Scientist: The target is PTS sugar transporter subunit IIB from Enterocloster.

Target sequence: MVKLLRIDDRLIHGQVAYGWTQALGVSVILIVNDDVAGNEMRKVAYNVGKPAGCKLYFRDVKEGVEAVKKLEASNHKCLVLVDNVKDALTLVKESGCIRTVNLGGQRMADGKRFITTLVAVDDSDIAMLKEIEAAGTDVEVRKLPSETKRRLEELI

Starting minibinder: SEKIAKNVKELMKIIEEFLGEDVEEFKELARKVMEAPNEEEQEEEYKKMFKAFLEELRKKYGGESDDQ

Co-folded model of the target and the binder:
Amino acid sequence: MVKLLRIDDRLIHGQVAYGWTQALGVSVILIVNDDVAGNEMRKVAYNVGKPAGCKLYFRDVKEGVEAVKKLEASNHKCLVLVDNVKDALTLVKESGCIRTVNLGGQRMADGKRFITTLVAVDDSDIAMLKEIEAAGTDVEVRKLPSETKRRLEELI
Amino acid sequence: SEKIAKNVKELMKIIEEFLGEDVEEFKELARKVMEAPNEEEQEEEYKKMFKAFLEELRKKYGGESDDQ
């Protein structure tokens, strides 16, 4: 069962990853990212830094769609991580089984603007997040599971 | 070599992403890789740099090994 798809431009980092795995009760983390899937150094680093008691998997986006479907059908509780809104949209649309997307972190870049202290978006990101919502997937904005959920509509 | 220089740059970027403020010793290790007299010694120094990074990462996060 896929408990959450989280967008975080740092993927796994520190206490944030630990907080989410505990709150969701997950034992599997799936990182879907083309660059990470092809980079053994990043895979090793993520495995060293992963929350204890979790199995970590890496897939490119194409394989990630199939992995999400398999994990949804399984008895394993899974957190899925992507580092951008476009890949989240691809997983939502092509898997058909993502119930909730968490927009957790995206740093400032040219053309973006902060909607929270930790999330900067541009108009393309907003359009894709609205496509995710139109597909019937819930979109929440928060860094930590202890924080109050905010809706995209409240922040734009 | 060109390959080693690329690998060191990429490794430094990864180190900064994961460790943040604790990168000064790694800048020195990167310099040792680049100043090594031949490719064999460059590769040896690069492997030491990577192992040092993984040790610091374990100290910071304390995670278990898995079957990656």
């Amino acid at each position: 069962m896929v408990k959450l798809l989280r967008i975080d431009d740092r993927l796994i980092h520190g206490q944030v990853a630990y907080g989410w795995t505990q709150a969701l009760g997950v034992s599997v983390i799936l990182i879907v990212n083309d660059d990470v899937a092809g980079n053994e150094m990043r895979k090793v680093a993520y495995n060293v830094g992963k929350p204890a008691g979790c199995k970590l998997y890496f897939r490119d986006v194409k394989e990630g769609v199939e992995a999400v479907k398999k994990l949804e059908a399984s008895n394993h509780k899974c957190l899925v991580l992507v580092d951008n809104v476009k890949d989240a949209l691809t997983l939502v649309k092509e898997s058909g089984c993502i119930r909730t997307v968490n927009l957790g972190g995206q740093r400032m870049a040219d053309g973006k603007r902060f909607i929270t202290t930790l999330v900067a978006v541009d108009d393309s990101d907003i359009a894709m997040l609205k496509e995710i919502e139109a597909a019937g997937t819930d979109v929440e904005v928060r860094k930590l599971p202890s924080e109050t959920k905010r809706r995209l509509e409240e922040l734009i | 070599s060109e390959k080693i220089a690329k690998n060191v740059k990429e490794l430094m970027k990864i180190i900064e992403e994961f460790l943040g403020e604790d990168v000064e010793e790694f800048k020195e290790l990167a310099r040792k890789v680049m100043e090594a007299p031949n490719e064999e010694e460059q590769e040896e120094e690069y492997k030491k740099m990577f192992k040092a990074f993984l040790e610091e990462l374990r100290k910071k996060y304390g995670g278990e090994s898995d079957d990656q």

Every structure and change in binding here is a prediction, not a measurement.

The first mutant is E64D, where the binder's Glu64 only grazes target Asn47 and Lys50. Is it likely to harm binding?

Colleague: No, likely neutral. Asp64 makes no lasting contact, suggesting a peripheral position. The starting design remains the template, the best so far, on which each mutant is built.

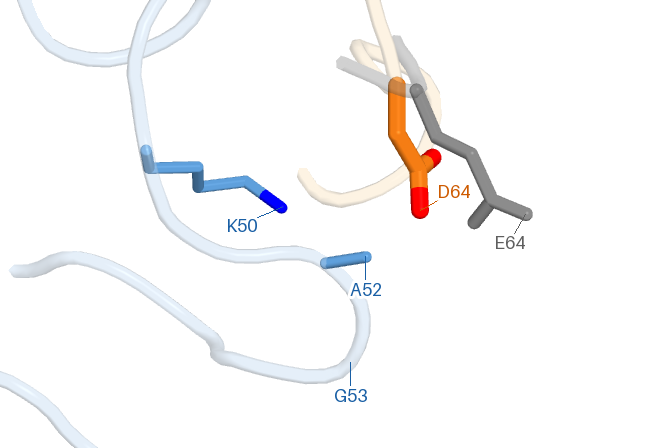
E64D near Lys50, Ala52 and Gly53, with the old side chain gray, the new one orange and these target residues blue. Here and below, any dashes link polar atoms that lie close in one sampled model; the text goes by what most predictions agree on, which may be fewer bonds.

Scientist: Binder Glu10 hydrogen-bonds to target Asn39 and rests on Met41, while binder Leu54 meets target Val44. Say whether E10Y/L54H raises binding.

Colleague: It doesn't; it lowers predicted binding, and no reliable pose emerges. Losing the hydrogen bond or putting polar histidine against valine could be responsible.

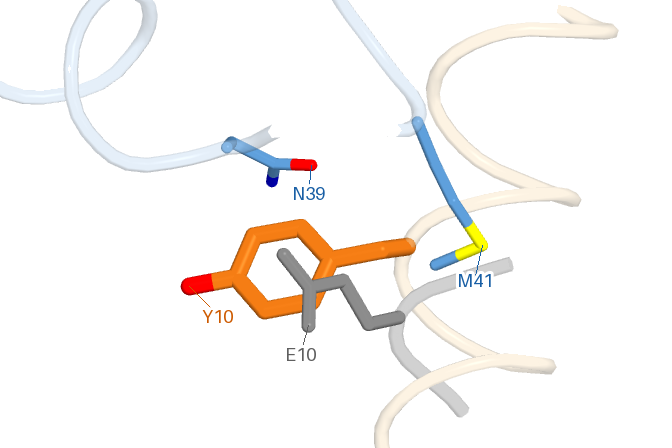
E10Y beside target Asn39 and Met41.

Scientist: Binder Met49 has no stable target contact. Does M49F weaken binding?

Colleague: Yes, it is predicted to. The binder's placement becomes uncertain, and the contacts don't explain why.

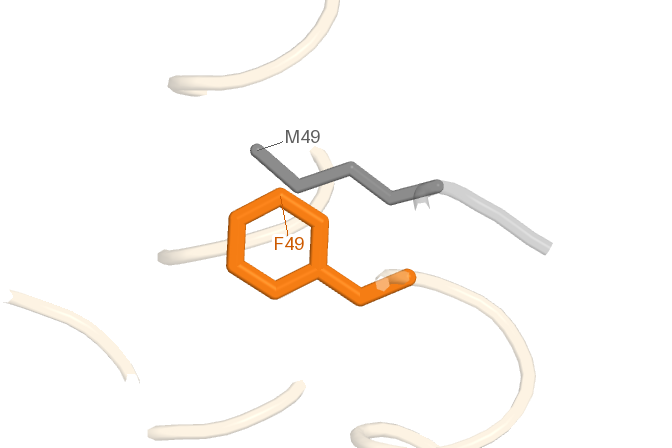
M49F, with no target residue near enough to show.

Scientist: Binder Ser65 also lacks a steady partner. Would S65G be worth keeping?

Colleague: Not especially; computed binding barely changes. Glycine doesn't engage the target either, and the template stays.

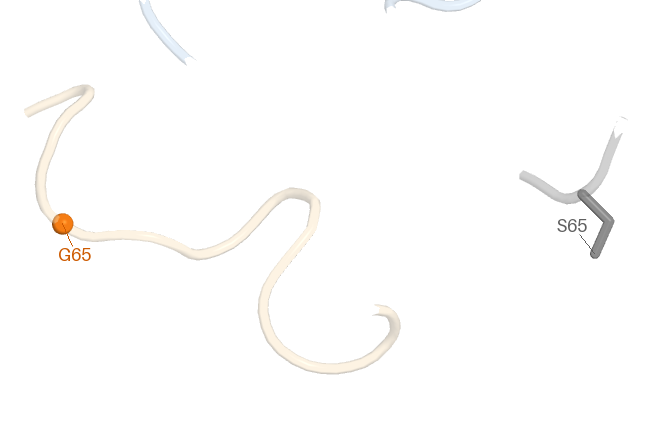
S65G, with the old binder overlaid on the new pose.

Scientist: E10Q/L57F changes binder Glu10, the partner of target Asn39 and Met41, and binder Leu57, which covers target Ala45 and Val48. Is it likely to be harmful?

Colleague: Yes, likely harmful, with no dependable pose. Phenylalanine may crowd those small side chains, though the lost charge could also matter.

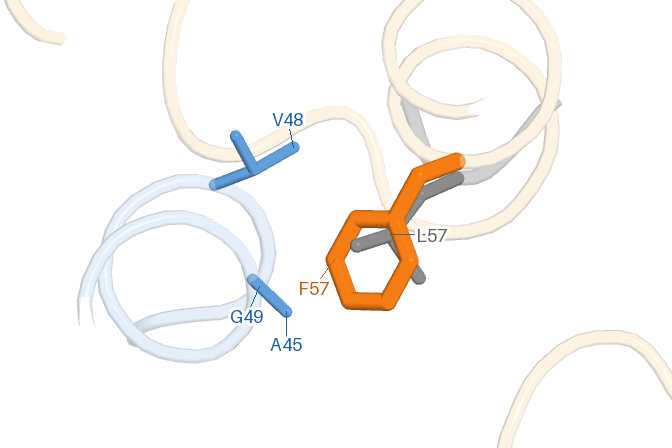
L57F beside target Ala45, Val48 and Gly49.

Scientist: Binder Glu17 forms a salt bridge with target Arg42. Say whether E17L raises binding.

Colleague: It doesn't; modelled binding falls, and the pose is uncertain. Leucine cannot pair with arginine's positive charge, which probably accounts for the loss.

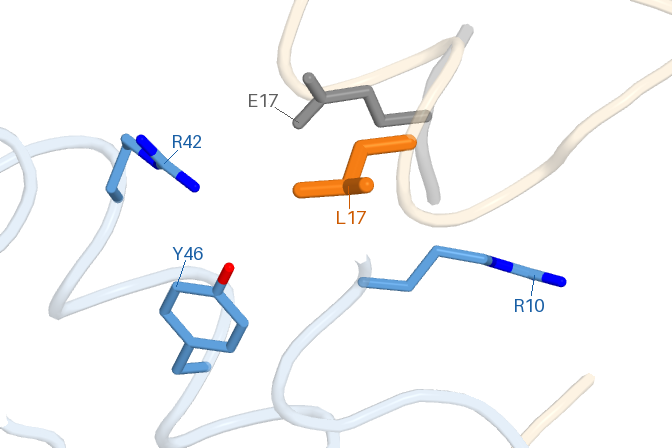
E17L with target Arg10, Arg42 and Tyr46.

Scientist: The binder's own Tyr46, on helix 3, just brushes target Met41. Does Y46Q weaken binding?

Colleague: No, it greatly strengthens predicted binding, and this mutant becomes the template. Gln46 has no steady target contact, so no new interaction explains the gain. Perhaps tyrosine, with its hydroxyl on a rigid ring, fits awkwardly here.

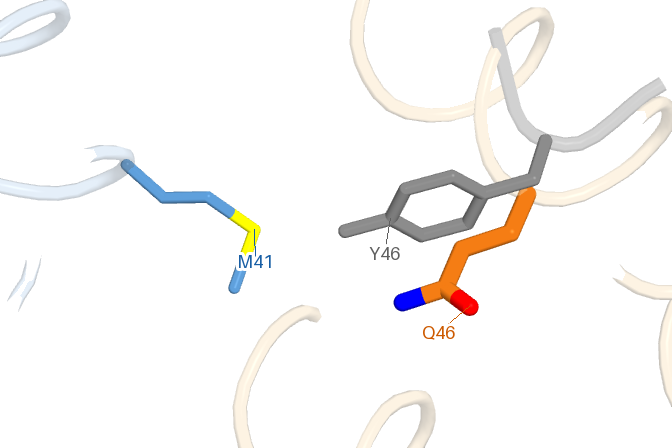
Y46Q beside target Met41.

Scientist: Binder Leu11 lies against target Met41, and binder Phe53 against target Ala45. Would L11A/F53R be worth keeping?

Colleague: No, predicted binding declines sharply, with no trustworthy pose. Alanine shrinks one hydrophobic contact and arginine brings charge to another; either might do the damage.

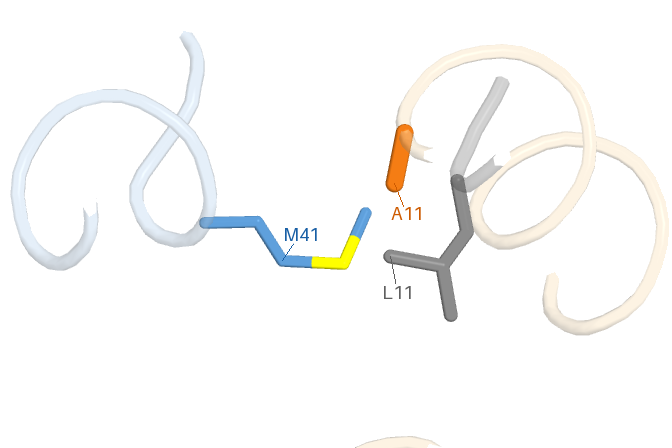
L11A near target Met41, with the mutant overlaid on the earlier pose.

Scientist: Binder Gly62 makes no lasting target contact. Is G62H likely to be harmful?

Colleague: No, likely beneficial, and it joins Y46Q in the template. His62 has no steady partner either. Replacing flexible glycine may stabilize helix 3, but that is an inference.

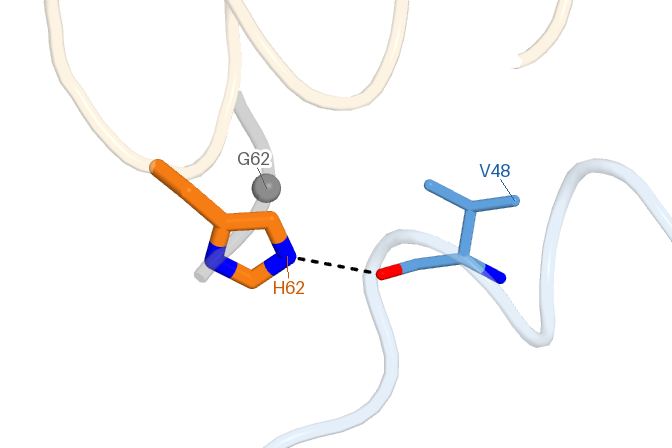
G62H near target Val48, with the old binder overlaid on the new pose.

Scientist: Binder Glu17 pairs with target Arg42, and binder Phe50 covers target Met41 and Val44. Say whether E17M/F50N raises binding.

Colleague: It doesn't; computed binding drops steeply. Met17 only skims target Arg42 and Tyr46, and Asn50 retains just Met41. Binder Glu10 also loses its hydrogen bond to target Asn39, and binder Leu11 its contact with Met41. Removing a charge pair and a hydrophobic ring together seems to loosen the neighboring interface.

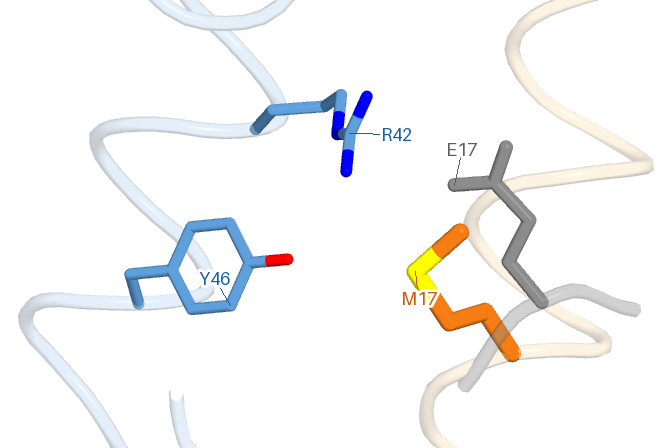
E17M beside target Arg42 and Tyr46.

Scientist: In this template, binder Tyr61 sits against target His13, Gly14, Val48 and Gly49. Does Y61F weaken binding?

Colleague: Yes, in the prediction it does. Phe61 touches the same residues, so the hydroxyl appears to matter, though the contacts don't show how.

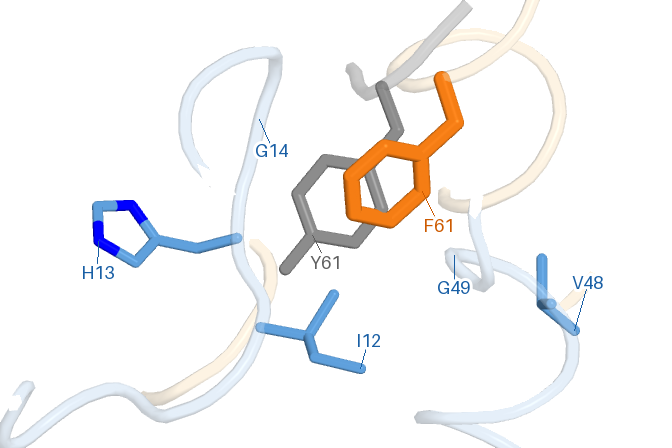
Y61F among target His13, Gly14, Val48 and Gly49.

Scientist: Binder Ile14 presses on target Met41 and Arg42, and binder Leu54 on target Val44. Would I14D/L54I be worth adopting?

Colleague: No, expected binding is far weaker, with no reliable pose. Aspartate may bury a charge against methionine, and beta-branched isoleucine may suit the helix less well. Their effects can't be separated.

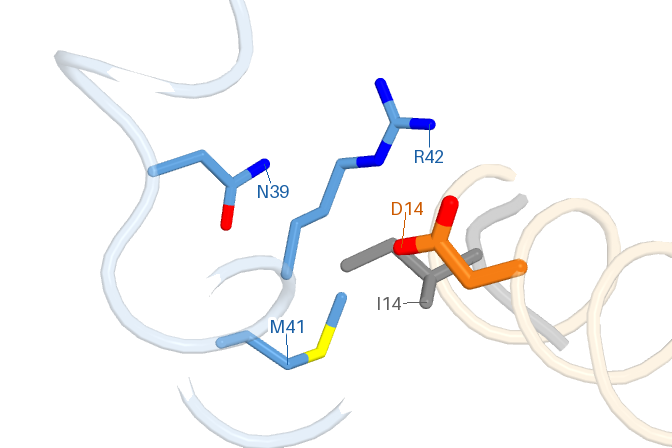
I14D with target Asn39, Met41 and Arg42.

Scientist: Binder Phe18 nestles against target Ala45 and Tyr46. Is F18L likely to be harmful?

Colleague: Yes, likely very harmful. Leu18 hardly reaches either residue, and the binder shifts. Hydrophobicity alone seems insufficient without phenylalanine's reach and shape.

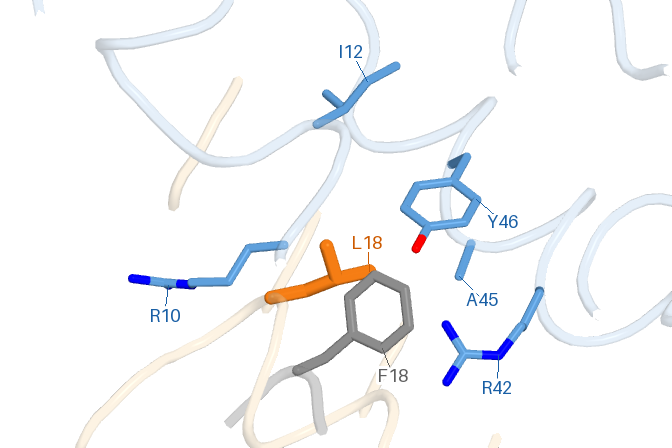
F18L near target Arg42, Ala45 and Tyr46.

Scientist: Binder Leu11 contacts target Met41, while binder Lys60 sits near the similarly charged target Arg10. Say whether L11W/K60E raises binding.

Colleague: It doesn't; it lowers predicted binding greatly. Trp11 still meets Met41, as binder Phe53 now does, and Glu60 finds no steady partner. Tryptophan's bulk may distort the packing, or the charge reversal may disturb the binder itself. Any relief of repulsion fails to compensate.

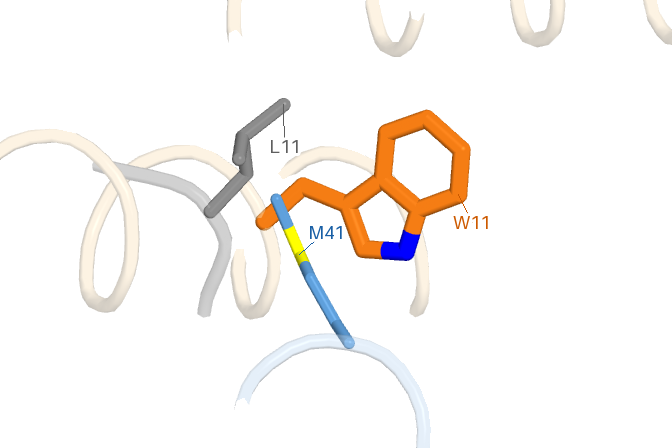
L11W beside target Met41.

Scientist: Y61M replaces the binder ring lying against target His13, Gly14, Val48 and Gly49. Does it weaken binding?

Colleague: Yes, modelled binding weakens. Met61 keeps only Gly49. A flat ring probably covers the backbone exposed at these glycines better, although phenylalanine's result suggests the ring alone isn't enough.

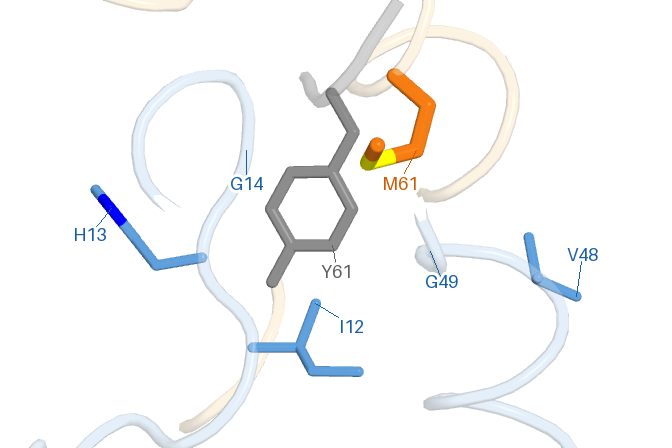
Y61M among target His13, Gly14, Val48 and Gly49.

Scientist: Neither Gln46 nor Asp67 of the binder steadily touches the target. Would Q46F/D67N be worth keeping?

Colleague: Yes, predicted binding improves, and both substitutions enter the template. Phe46 packs against target Met41, Asn67 stays unengaged, and binder Gln68 gains contact with target Gln15. Phenylalanine may offer methionine a nonpolar face without the original tyrosine's hydroxyl, but neither substitution can be credited alone.

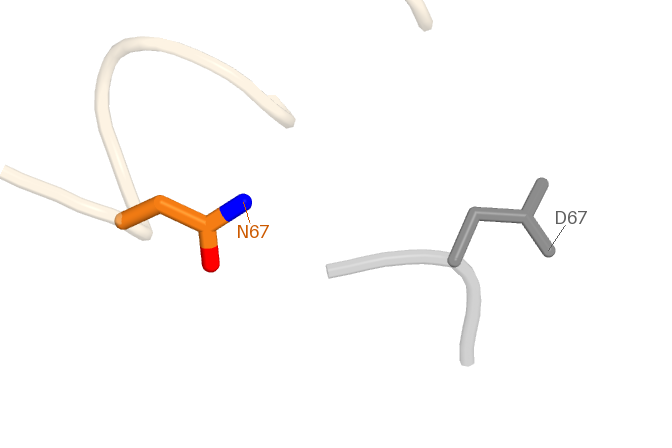
D67N, with the old binder overlaid on the new pose.

Scientist: Binder Glu17 bridges to target Arg42, and binder Leu57 rests on target Ala45 and Val48. Is E17Y/L57F likely to be harmful?

Colleague: Yes, likely severely so, leaving no convincing pose. Every mutant replacing Glu17 fares worse, which points to the salt bridge, though crowding by Phe57 may contribute.

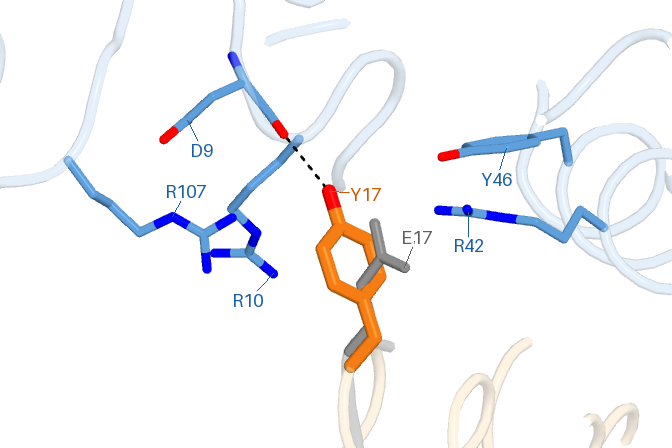
E17Y near target Arg10, Arg42 and Tyr46.

Scientist: Binder Leu54 leans on target Val44. Say whether L54W raises binding.

Colleague: It doesn't; computed binding falls a long way, and the pose is unresolved. Tryptophan is probably too bulky for a spot that seems to suit leucine's shape.

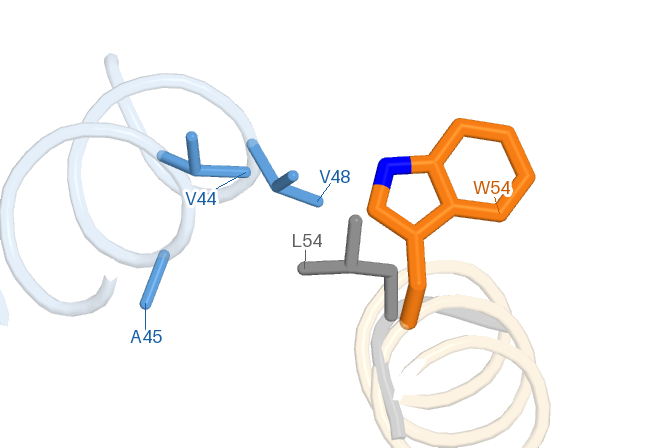
L54W beside target Val44, Ala45 and Val48.

Scientist: F18Y adds a hydroxyl to the binder ring touching target Ala45 and Tyr46. Does it weaken binding?

Colleague: Yes, the predicted loss is large. Tyr18 keeps both contacts, while binder Gln68 loses target Gln15. The hydroxyl may be costly to bury or accommodate, but the contacts don't settle that.

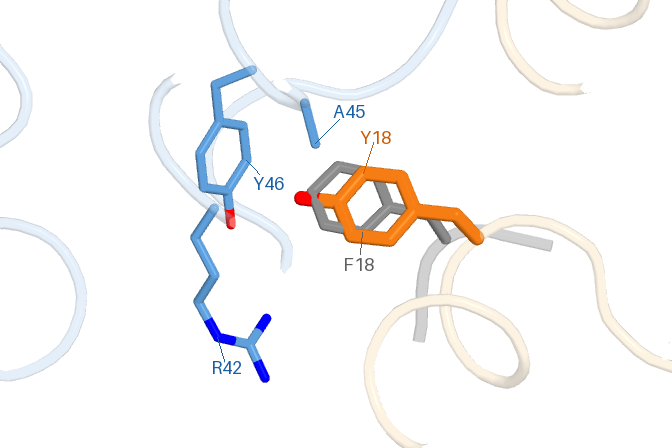
F18Y with target Arg42, Ala45 and Tyr46.

Scientist: Which design comes out best overall?

Colleague: The one carrying Y46F/G62H/D67N relative to the start. It is predicted to bind far better, with a confidently modelled interface.

Final sequence: SEKIAKNVKELMKIIEEFLGEDVEEFKELARKVMEAPNEEEQEEEFKKMFKAFLEELRKKYHGESDNQ

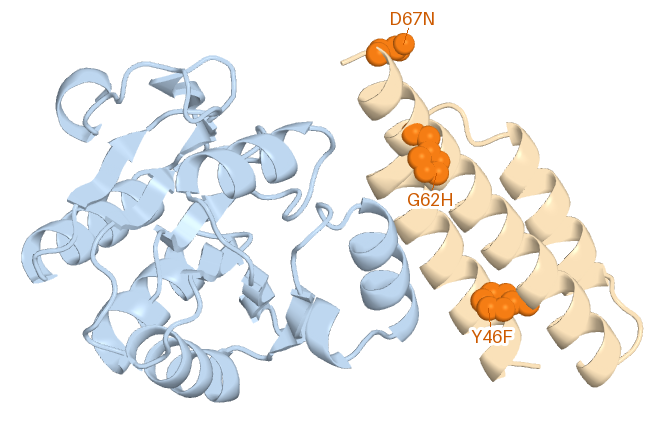
The final complex, with the target pale blue, the binder pale orange and side chains that differ from the start as orange spheres.

Scientist: What does this target want from a binder?

Colleague: The predictions favor closely fitted hydrophobic side chains along the target helix from Met41 to Gly49, flanked by polar partners. On binder helix 1, that means Leu11 and Ile14 against target Met41, and Phe18 against target Ala45 and Tyr46. Binder Glu17 supplies the salt bridge to target Arg42, and binder Glu10 the hydrogen bond to target Asn39.

On binder helix 3, Phe46, Phe50, Phe53, Leu54 and Leu57 cover target Met41, Val44, Ala45 and Val48. Binder Arg58 also meets Val48, and binder Tyr61 lies over target Gly14 and Gly49. The predictions prefer glutamine to tyrosine at binder position 46, with phenylalanine better still when accompanied by Asn67, and histidine to glycine at 62.

They disfavor replacing binder Glu17, swapping Phe18 or Tyr61 even for close relatives, and putting phenylalanine at 49 or tryptophan at 54. Charged or polar residues at binder positions 14, 50 and 53 also look best avoided, though that evidence comes only from paired substitutions.